# Changing a minibinder against a RidA family protein

The target is a RidA family protein from the Telluria group, and the binder is a 64-residue helical miniprotein.

Target sequence: MLRSVVMLAVLGLAAHSAQAEAIRKANPPSVPKPVAAYSHVAVVPPGTRLLYLAGQVGNRADGTVPATIEEQAVQALENIRLILAAEGAGPEDIVKLTFYAAAKPTDMAKIGAKRAQMLGKSPPPPSTWVYVSGLASPQYLIEVEAIAAVPDKAPTR

Starting design: MSFNDILFYAMFGEPPGPITEEDFKEALAEIYAKYKKAKEEGDEDEAEAYLALHDSFYDFYLAQ

Co-folded model of the target and the binder:
Amino acid sequence: MLRSVVMLAVLGLAAHSAQAEAIRKANPPSVPKPVAAYSHVAVVPPGTRLLYLAGQVGNRADGTVPATIEEQAVQALENIRLILAAEGAGPEDIVKLTFYAAAKPTDMAKIGAKRAQMLGKSPPPPSTWVYVSGLASPQYLIEVEAIAAVPDKAPTR
Amino acid sequence: MSFNDILFYAMFGEPPGPITEEDFKEALAEIYAKYKKAKEEGDEDEAEAYLALHDSFYDFYLAQ
């Protein structure tokens, strides 16, 4: 009889300790505000695996590459999503994005829409955009590099 | 500032600089128009993407 009451109390406490170990995106108040929609820092909790993704170009599954930088960027972001999914991760697990652009996009809404759709309600990760004189092949107009952190699935003991 | 430049600034902070109240309102209306067009064409994935952009851009402006 007494053991059943103790087990119910323990279960209540265990539910409290099951708080998520999400990646924290932060803007320290000692640093000027970000100039755009990104976070200054992504803080990785203990007990995660770091995922270093190779830079993604806009290649489709059949090896073709779209003609425009906007379509290539959308495909590169989708390729990142697919790689993350294969590792049991999602876009909320991204801790850094870097864009290497060989041209200035003229339709940022297309790129922005894909990025926003991927991130959902997650705060935008630390992000970098740089212009380069070229990529590995002249047909590639943009390359996107991601770093992510995947939380452990089971509780640590 | 052009619509493209407004979005570029909002995402990456590139010159020519901050978004005015009027630029903000016009850009929001244009993003919403893209959402409605995608809905009318039956492209649910594209519509979802532009709605996400609209909400993200609104949150960015509120944080300014």

The binder lays helices 1 and 3 against a target helix running through M108, A109, G112, A113, R115, A116 and Q117. Helix 1 also reaches target strand residues F99 and W129 and the loop from K104 to D107, while both helices touch a second target loop around A37.

All structures and binding effects here are computed estimates that experiments would need to confirm. Each mutant is built on, and compared with, the best design so far: the incumbent.

## F8L

Binder F8, in helix 1, rests on target P105, M108 and W129. Is the effect of F8L on affinity positive, negative or null?

Result: Positive, by prediction, so F8L joins the incumbent.

Leucine packs on target K104 and M108, and the backbone of binder A63 gains a hydrogen bond to target K33. A nonpolar chain may settle here more easily than a rigid ring.

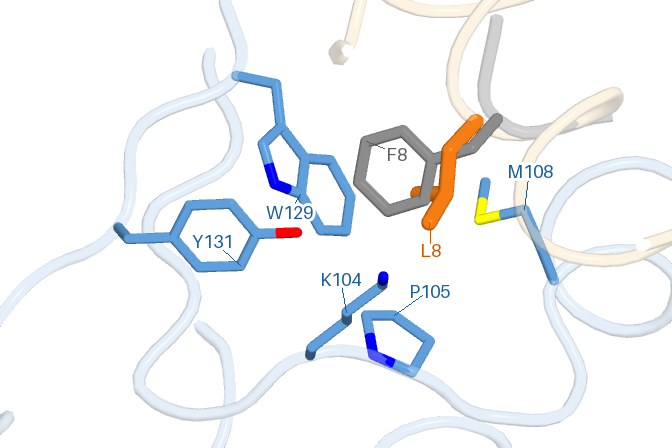
F8L near target K104, P105, M108 and W129, with the old side chain gray, the new one orange and target residues blue. Only one of the repeated predictions is pictured each time, with dashes for its possible hydrogen bonds; only those that persist from model to model count as bonds in the text.

## Y50N

Binder Y50, in helix 3, covers target A109 and A113. How does Y50N compare with the incumbent?

Result: It is predicted to underperform badly.

Asparagine only grazes A113, and binder D45 and A49 lose contacts with target Q117. A short polar group is probably a poor cover for exposed alanine methyls.

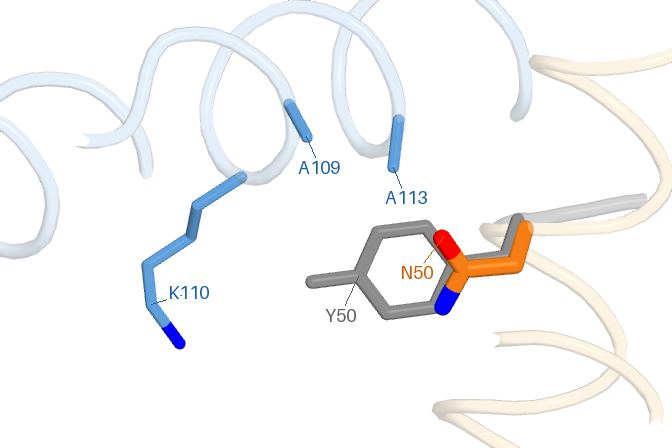
Y50N beside target A109, K110 and A113.

## L53M

Binder L53, in helix 3, sits over target A109, G112 and A113. Is L53M worth making?

Result: Probably not; binding is predicted to fall.

Methionine reaches the same residues, though the distant bond to target K33 disappears. The local contacts don't explain the drop, but leucine's shape may fit this shallow patch better.

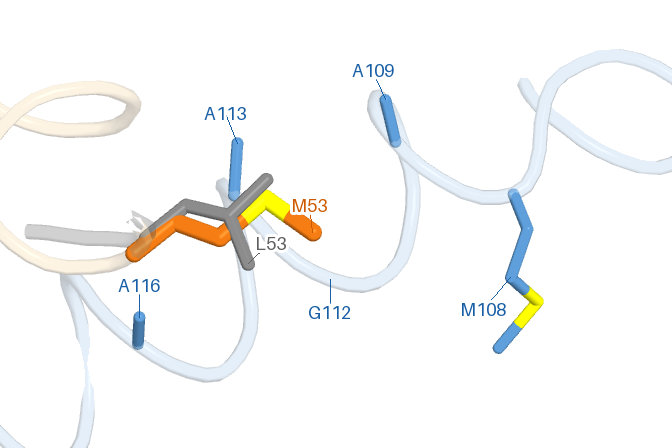
L53M against target A109, G112 and A113.

## M11R

Binder M11, in helix 1, lies against target M108, G112 and R115. Is binding diminished in the M11R mutant?

Result: Yes, predicted binding is sharply diminished.

Arginine finds no lasting contact with the target. Its positive charge may be repelled by R115.

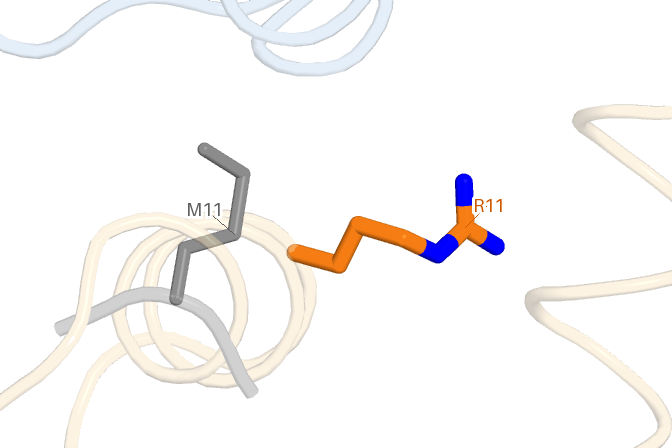
M11R, with the old binder laid onto the new pose and no target residue close enough to draw.

## L7F + F12M + Y50K

In the binder's helix 1, L7 touches target M108 and A109, and F12 touches target F99, M108 and W129. Binder Y50 covers the target's A109 and A113. Is the binder improved by L7F + F12M + Y50K?

Result: It appears not; predicted binding is far worse.

No reliable bound arrangement emerges. Losing an aromatic contact and putting a charge over the alanines could both hurt, but the changes can't be separated.

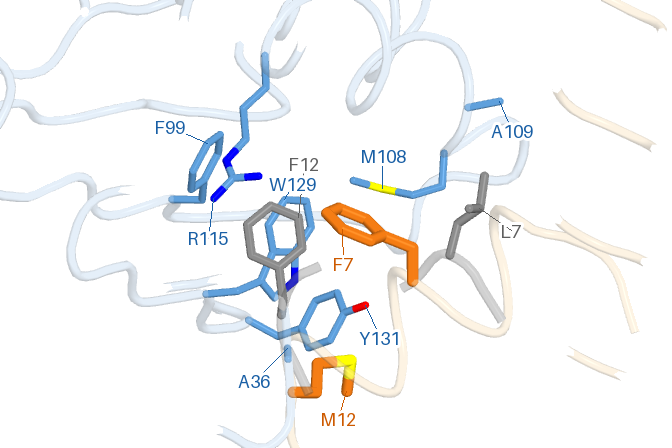
F12M and L7F laid onto the earlier design's pose, near target F99, M108, A109 and W129.

## A49S + F60Y

In helix 3, binder A49 meets target A113 and Q117, while binder F60 lies on target V35, A36 and A37. Which way, if any, would A49S + F60Y move binding?

Result: Downward, in the prediction.

Serine keeps alanine's partners, and tyrosine hydrogen-bonds to the backbone of target P34 and V35 but leaves A37. Helix 1's contacts shift too. The added hydrogen bonding may not repay the cost of bringing hydroxyls into the interface.

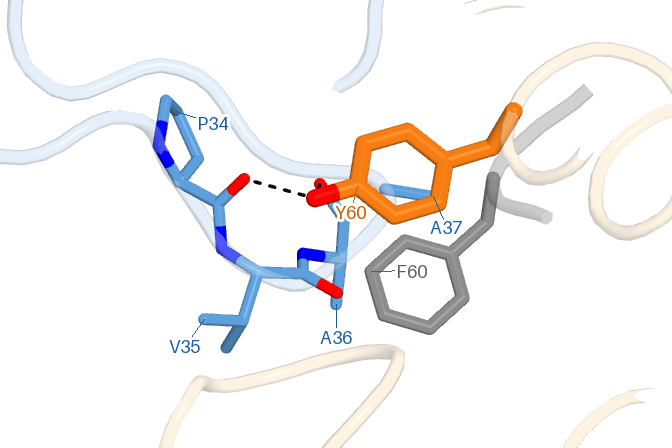
F60Y beside target P34, V35, A36 and A37.

## M11A + G13A

Binder M11 contacts target M108, G112 and R115, and binder G13, in the following loop, brushes target V35 and A36. Does M11A + G13A have a positive, negative or null effect?

Result: Negative, as modelled.

Binder A11 makes a backbone hydrogen bond with R115 but gives up the packing, and binder A13 skims target Y38. The lost cover on M108 may matter, as may the loop's reduced flexibility.

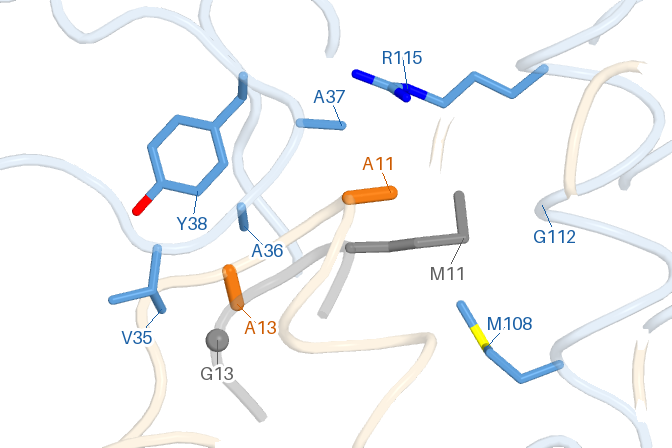
M11A and G13A near target V35 to Y38, M108, G112 and R115.

## L8I + E48W + F60T

Binder L8 touches target K104 and M108. In helix 3, binder E48 hardly reaches target Q117, and binder F60 spans target V35 to A37. How does L8I + E48W + F60T measure up?

Result: It is expected to fall far short of the incumbent.

Tryptophan packs on Q117, but isoleucine keeps only M108 and threonine only A36. Thinner packing plausibly outweighs the gain, and both of those β-branched residues are less suited to helices than what they replace.

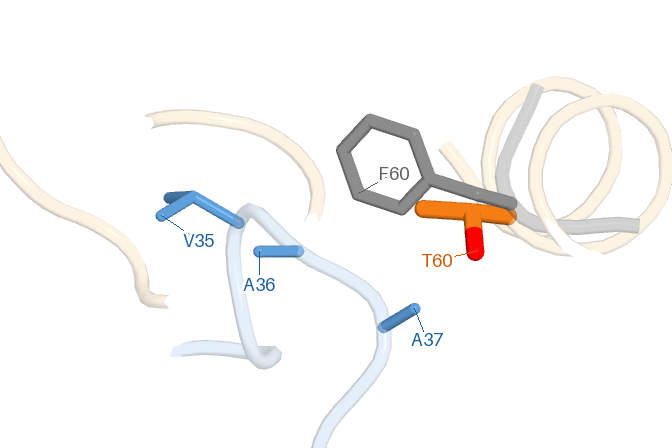
F60T beside target V35, A36 and A37.

## L8M

Binder L8 leans on target K104 and M108. Is L8M worthwhile?

Result: Not for binding; little change is expected, and leucine stays.

Methionine touches target P105, M108 and W129, just as the original phenylalanine did. The identity of those partners therefore seems to matter less than having an adaptable nonpolar chain.

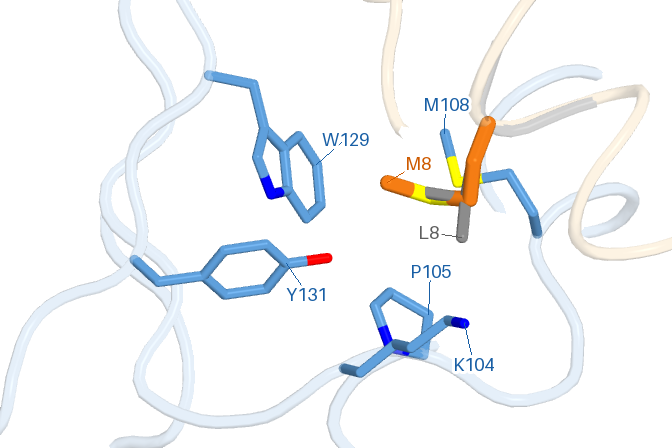
L8M near target K104, P105, M108 and W129.

## L8I + M11E

Binder L8 and M11 share target M108, with L8 also on target K104 and M11 on target G112 and R115. Does L8I + M11E diminish binding?

Result: Yes, the computed binding is weaker.

Isoleucine keeps leucine's partners, and glutamate holds M108 while forming a salt bridge with R115. However, the G112 contact goes, and binder F12 leaves target F99. The charge pair may not cover the lost packing, or isoleucine may be the problem.

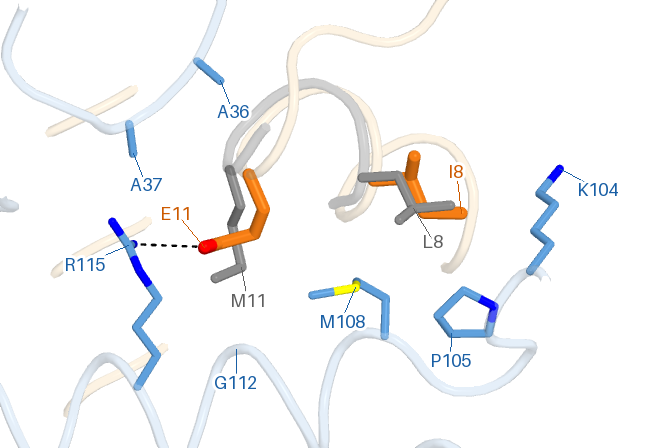
M11E and L8I near target K104, M108, G112 and R115.

## A49F + L53F

Binder A49 and L53 together face target A109, G112, A113 and Q117. Does A49F + L53F improve the binder?

Result: It appears not; binding is predicted to worsen greatly.

The mutant has no trustworthy docked position. The helices meet closely here, and the added rings probably wedge them apart.

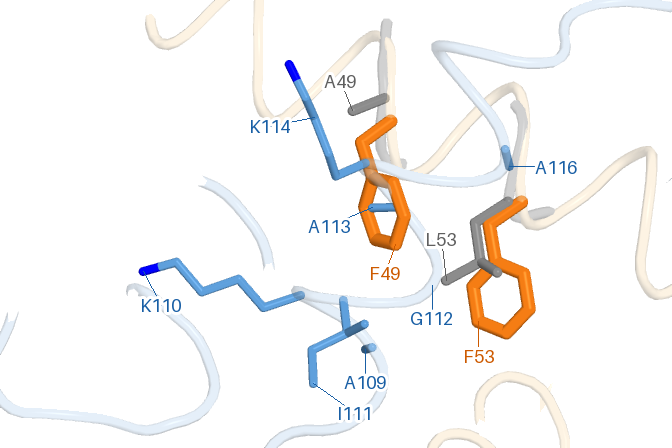
A49F and L53F laid onto the earlier design's pose, against target A109, G112, A113 and A116.

## L7F + L8I

Binder L7 contacts target M108 and A109, and binder L8 contacts target K104 and M108. In what direction would L7F + L8I move binding?

Result: Downward, according to the prediction.

Both keep their partners, but binder M11 slips off M108 and the bond to target K33 goes, despite a new salt bridge from binder K34 to target D107. The altered shapes may disturb the packing around M108.

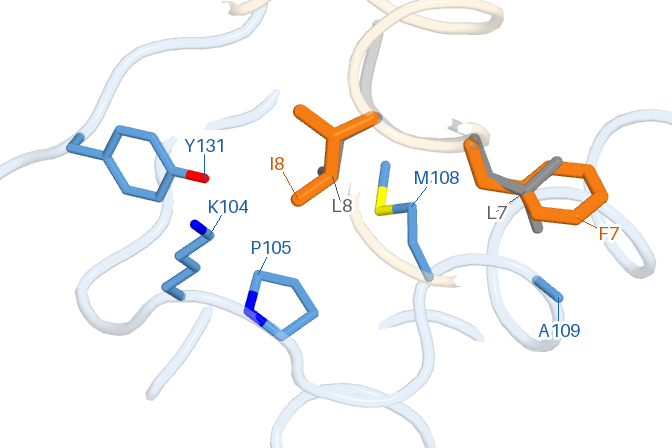
L8I and L7F near target K104, P105, M108 and A109.

## A49V

Binder A49 tucks against target A113 and Q117. Is the effect of A49V positive, negative or null?

Result: Strongly negative, by prediction.

Valine touches the same residues, but binder D45 loses its hydrogen bonding to Q117, and binder A63 its bond to target K33. Even this modest extra bulk seems to push helix 3 out of place.

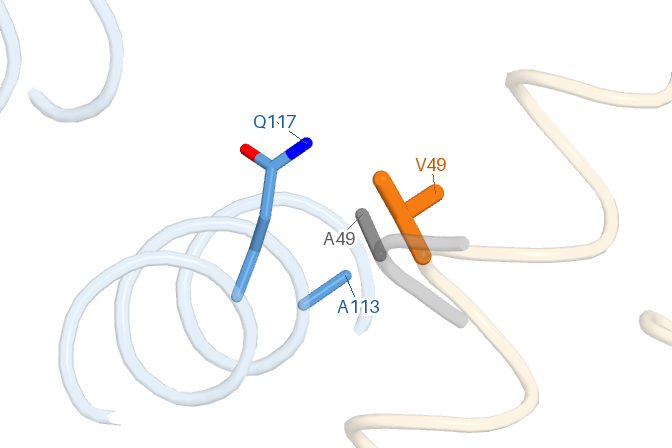
A49V against target A113 and Q117.

## L7E + Y50E

Binder L7 and Y50 both cover target A109, and also reach target M108 and A113 respectively. How does L7E + Y50E compare with the incumbent?

Result: It is predicted to do much worse.

No dependable complex forms in the model. Burying carboxylates against a nonpolar surface would strip away their water and offer little in return.

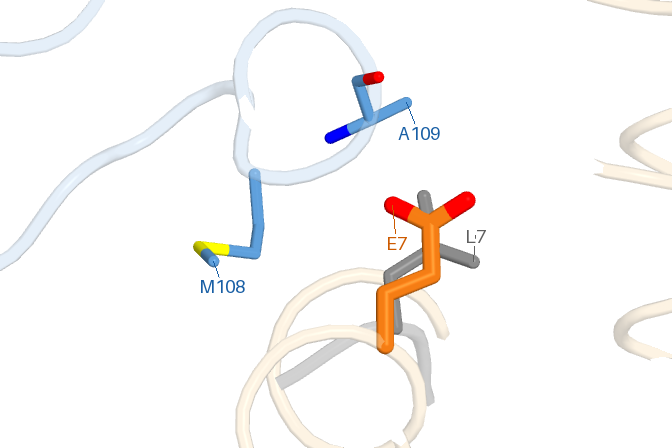
L7E beside target M108 and A109.

## A52V

Binder A52, in helix 3, rests on target A116. Would A52V pay off?

Result: Probably not; a loss of binding is predicted.

Valine stays on A116, binder L53 now reaches it too, and binder K34 pairs with target D107. Yet the hydrogen bonds to target Q117 and K33 vanish, as with A49V, which suggests another tight spot.

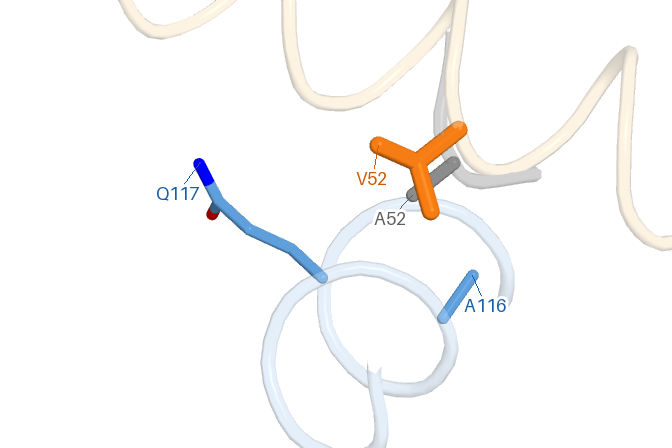
A52V beside target A116 and Q117.

## E48S + L53D

Binder E48 only skims target Q117, whereas binder L53 covers target A109, G112 and A113. Is binding diminished by E48S + L53D?

Result: Yes, severely, in the prediction.

The binding position becomes uncertain. Aspartate is the likelier cause, since it puts a charge on a nonpolar patch, though neither change is tested alone.

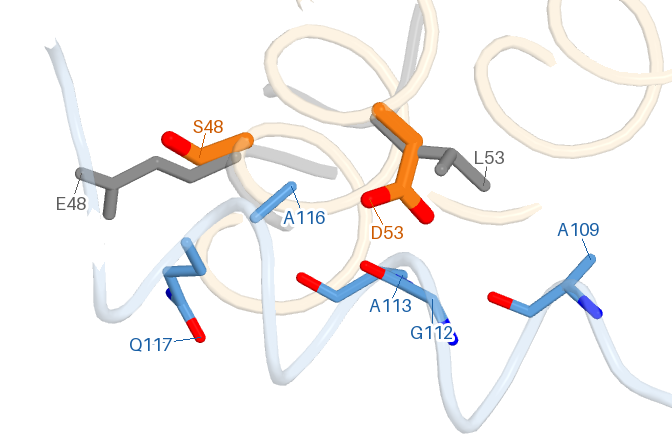
L53D and E48S laid onto the earlier design's pose, near target A109, G112, A113 and Q117.

## M11Q + E14I + S56E

Binder M11 touches target M108, G112 and R115. Binder E14, in the loop, packs on and hydrogen-bonds to target Y131, and binder S56, in helix 3, grazes target A116. Is the binder improved by M11Q + E14I + S56E?

Result: It appears so; predicted binding rises, and the incumbent takes all three changes.

Glutamine keeps M108, isoleucine packs on target W129, and glutamate lies against target A37 while forming a salt bridge with R115. Binder L8 also reaches target P105. Nonpolar cover for the tryptophan and a charge partner for the arginine both make sense, but no single change can claim the gain.

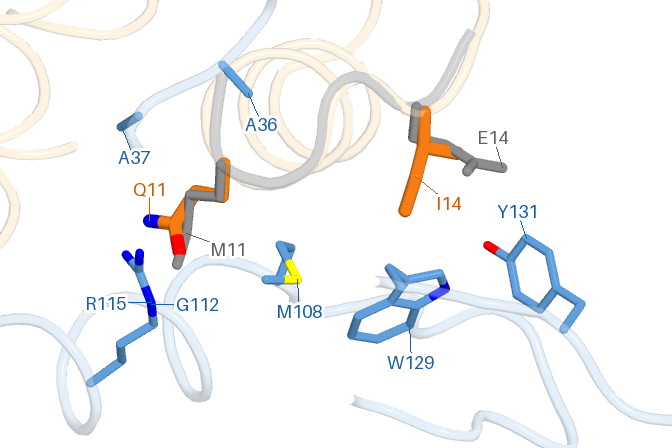
M11Q and E14I near target M108, R115, W129 and Y131.

## P15G + K34L

Binder P15, in the loop, has no persistent target contact, and binder K34, in helix 2, touches target A109. Which way would P15G + K34L move binding?

Result: Upward, as computed, and both changes pass into the incumbent.

Glycine makes no lasting contact and leucine only brushes A109, so direct contacts explain little. Binder I14 does add packing on target Y131, perhaps because the loop is freer.

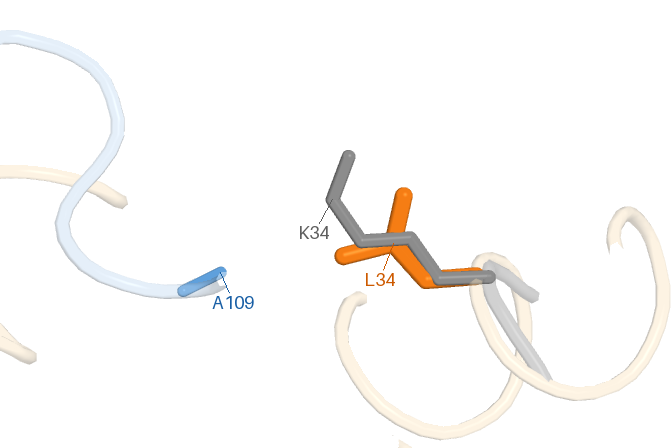
K34L near target A109.

## N4Y + A10I + Y50F

In helix 1, binder N4 hydrogen-bonds to the backbone of target P105, D107 and M108, and binder A10 makes a backbone-to-backbone bond with target A37. Binder Y50 covers target A109 and A113. Is the effect of N4Y + A10I + Y50F positive, negative or null?

Result: Negative, with a large predicted loss.

Isoleucine and phenylalanine preserve their positions' contacts. Tyrosine packs on target K104, P105 and M108 but makes none of asparagine's hydrogen bonds. Binder D5 loses its salt bridge to K104, and binder L8 leaves K104 and P105. That points toward N4Y without isolating it.

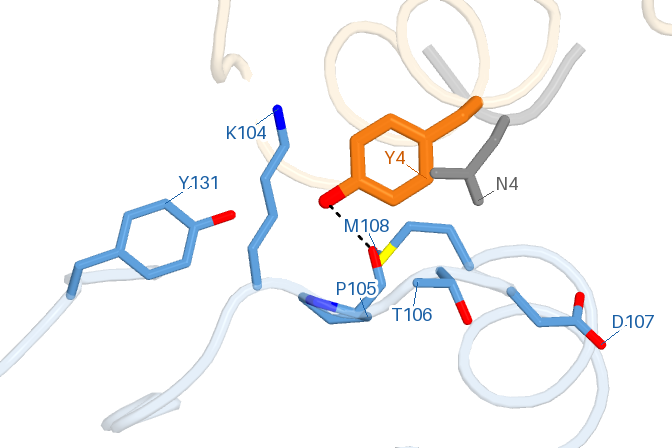
N4Y beside the target stretch from K104 to M108.

## The best design: F8L + M11Q + E14I + P15G + K34L + S56E

This design is predicted to bind far better than the start, with a confidently modelled interface in which binder Q11 also hydrogen-bonds to target R115.

Final sequence: MSFNDILLYAQFGIGPGPITEEDFKEALAEIYALYKKAKEEGDEDEAEAYLALHDEFYDFYLAQ

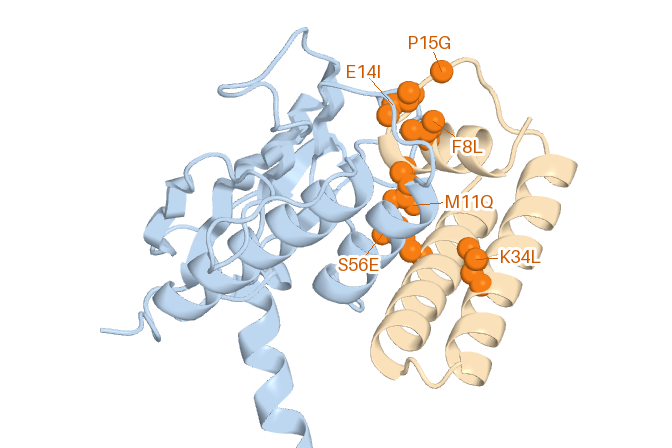
The final complex, with the target pale blue, the binder pale orange and the side chains that differ from the start as orange spheres.

## What this target wants

The predictions favor close, nonpolar packing on the target helix. Binder L7, Y50 and L53 cover the surface formed by target M108, A109, G112 and A113, with leucine or methionine at binder position 8. Binder positions 49 and 52 do best as alanine, apparently leaving helix 3 close enough for binder D45 to bond with target Q117.

Around that core, the best model has binder F12 and I14 on the target's aromatic strand residues and binder F60 on the target's V35 to A37 loop. Its polar anchors are binder N4 on the backbone near target P105, binder D5 on target K104, and binder Q11 and E56 on target R115. These preferences are less certain, because they rest on combined changes or on contacts alone.

The predictions argue against extra bulk at binder positions 49 and 52, short polar or charged groups over the target's alanine-rich face, and a positive charge at binder position 11. They also caution against judging a change by its new hydrogen bond or salt bridge, since several mutants gain one and are still expected to bind less well.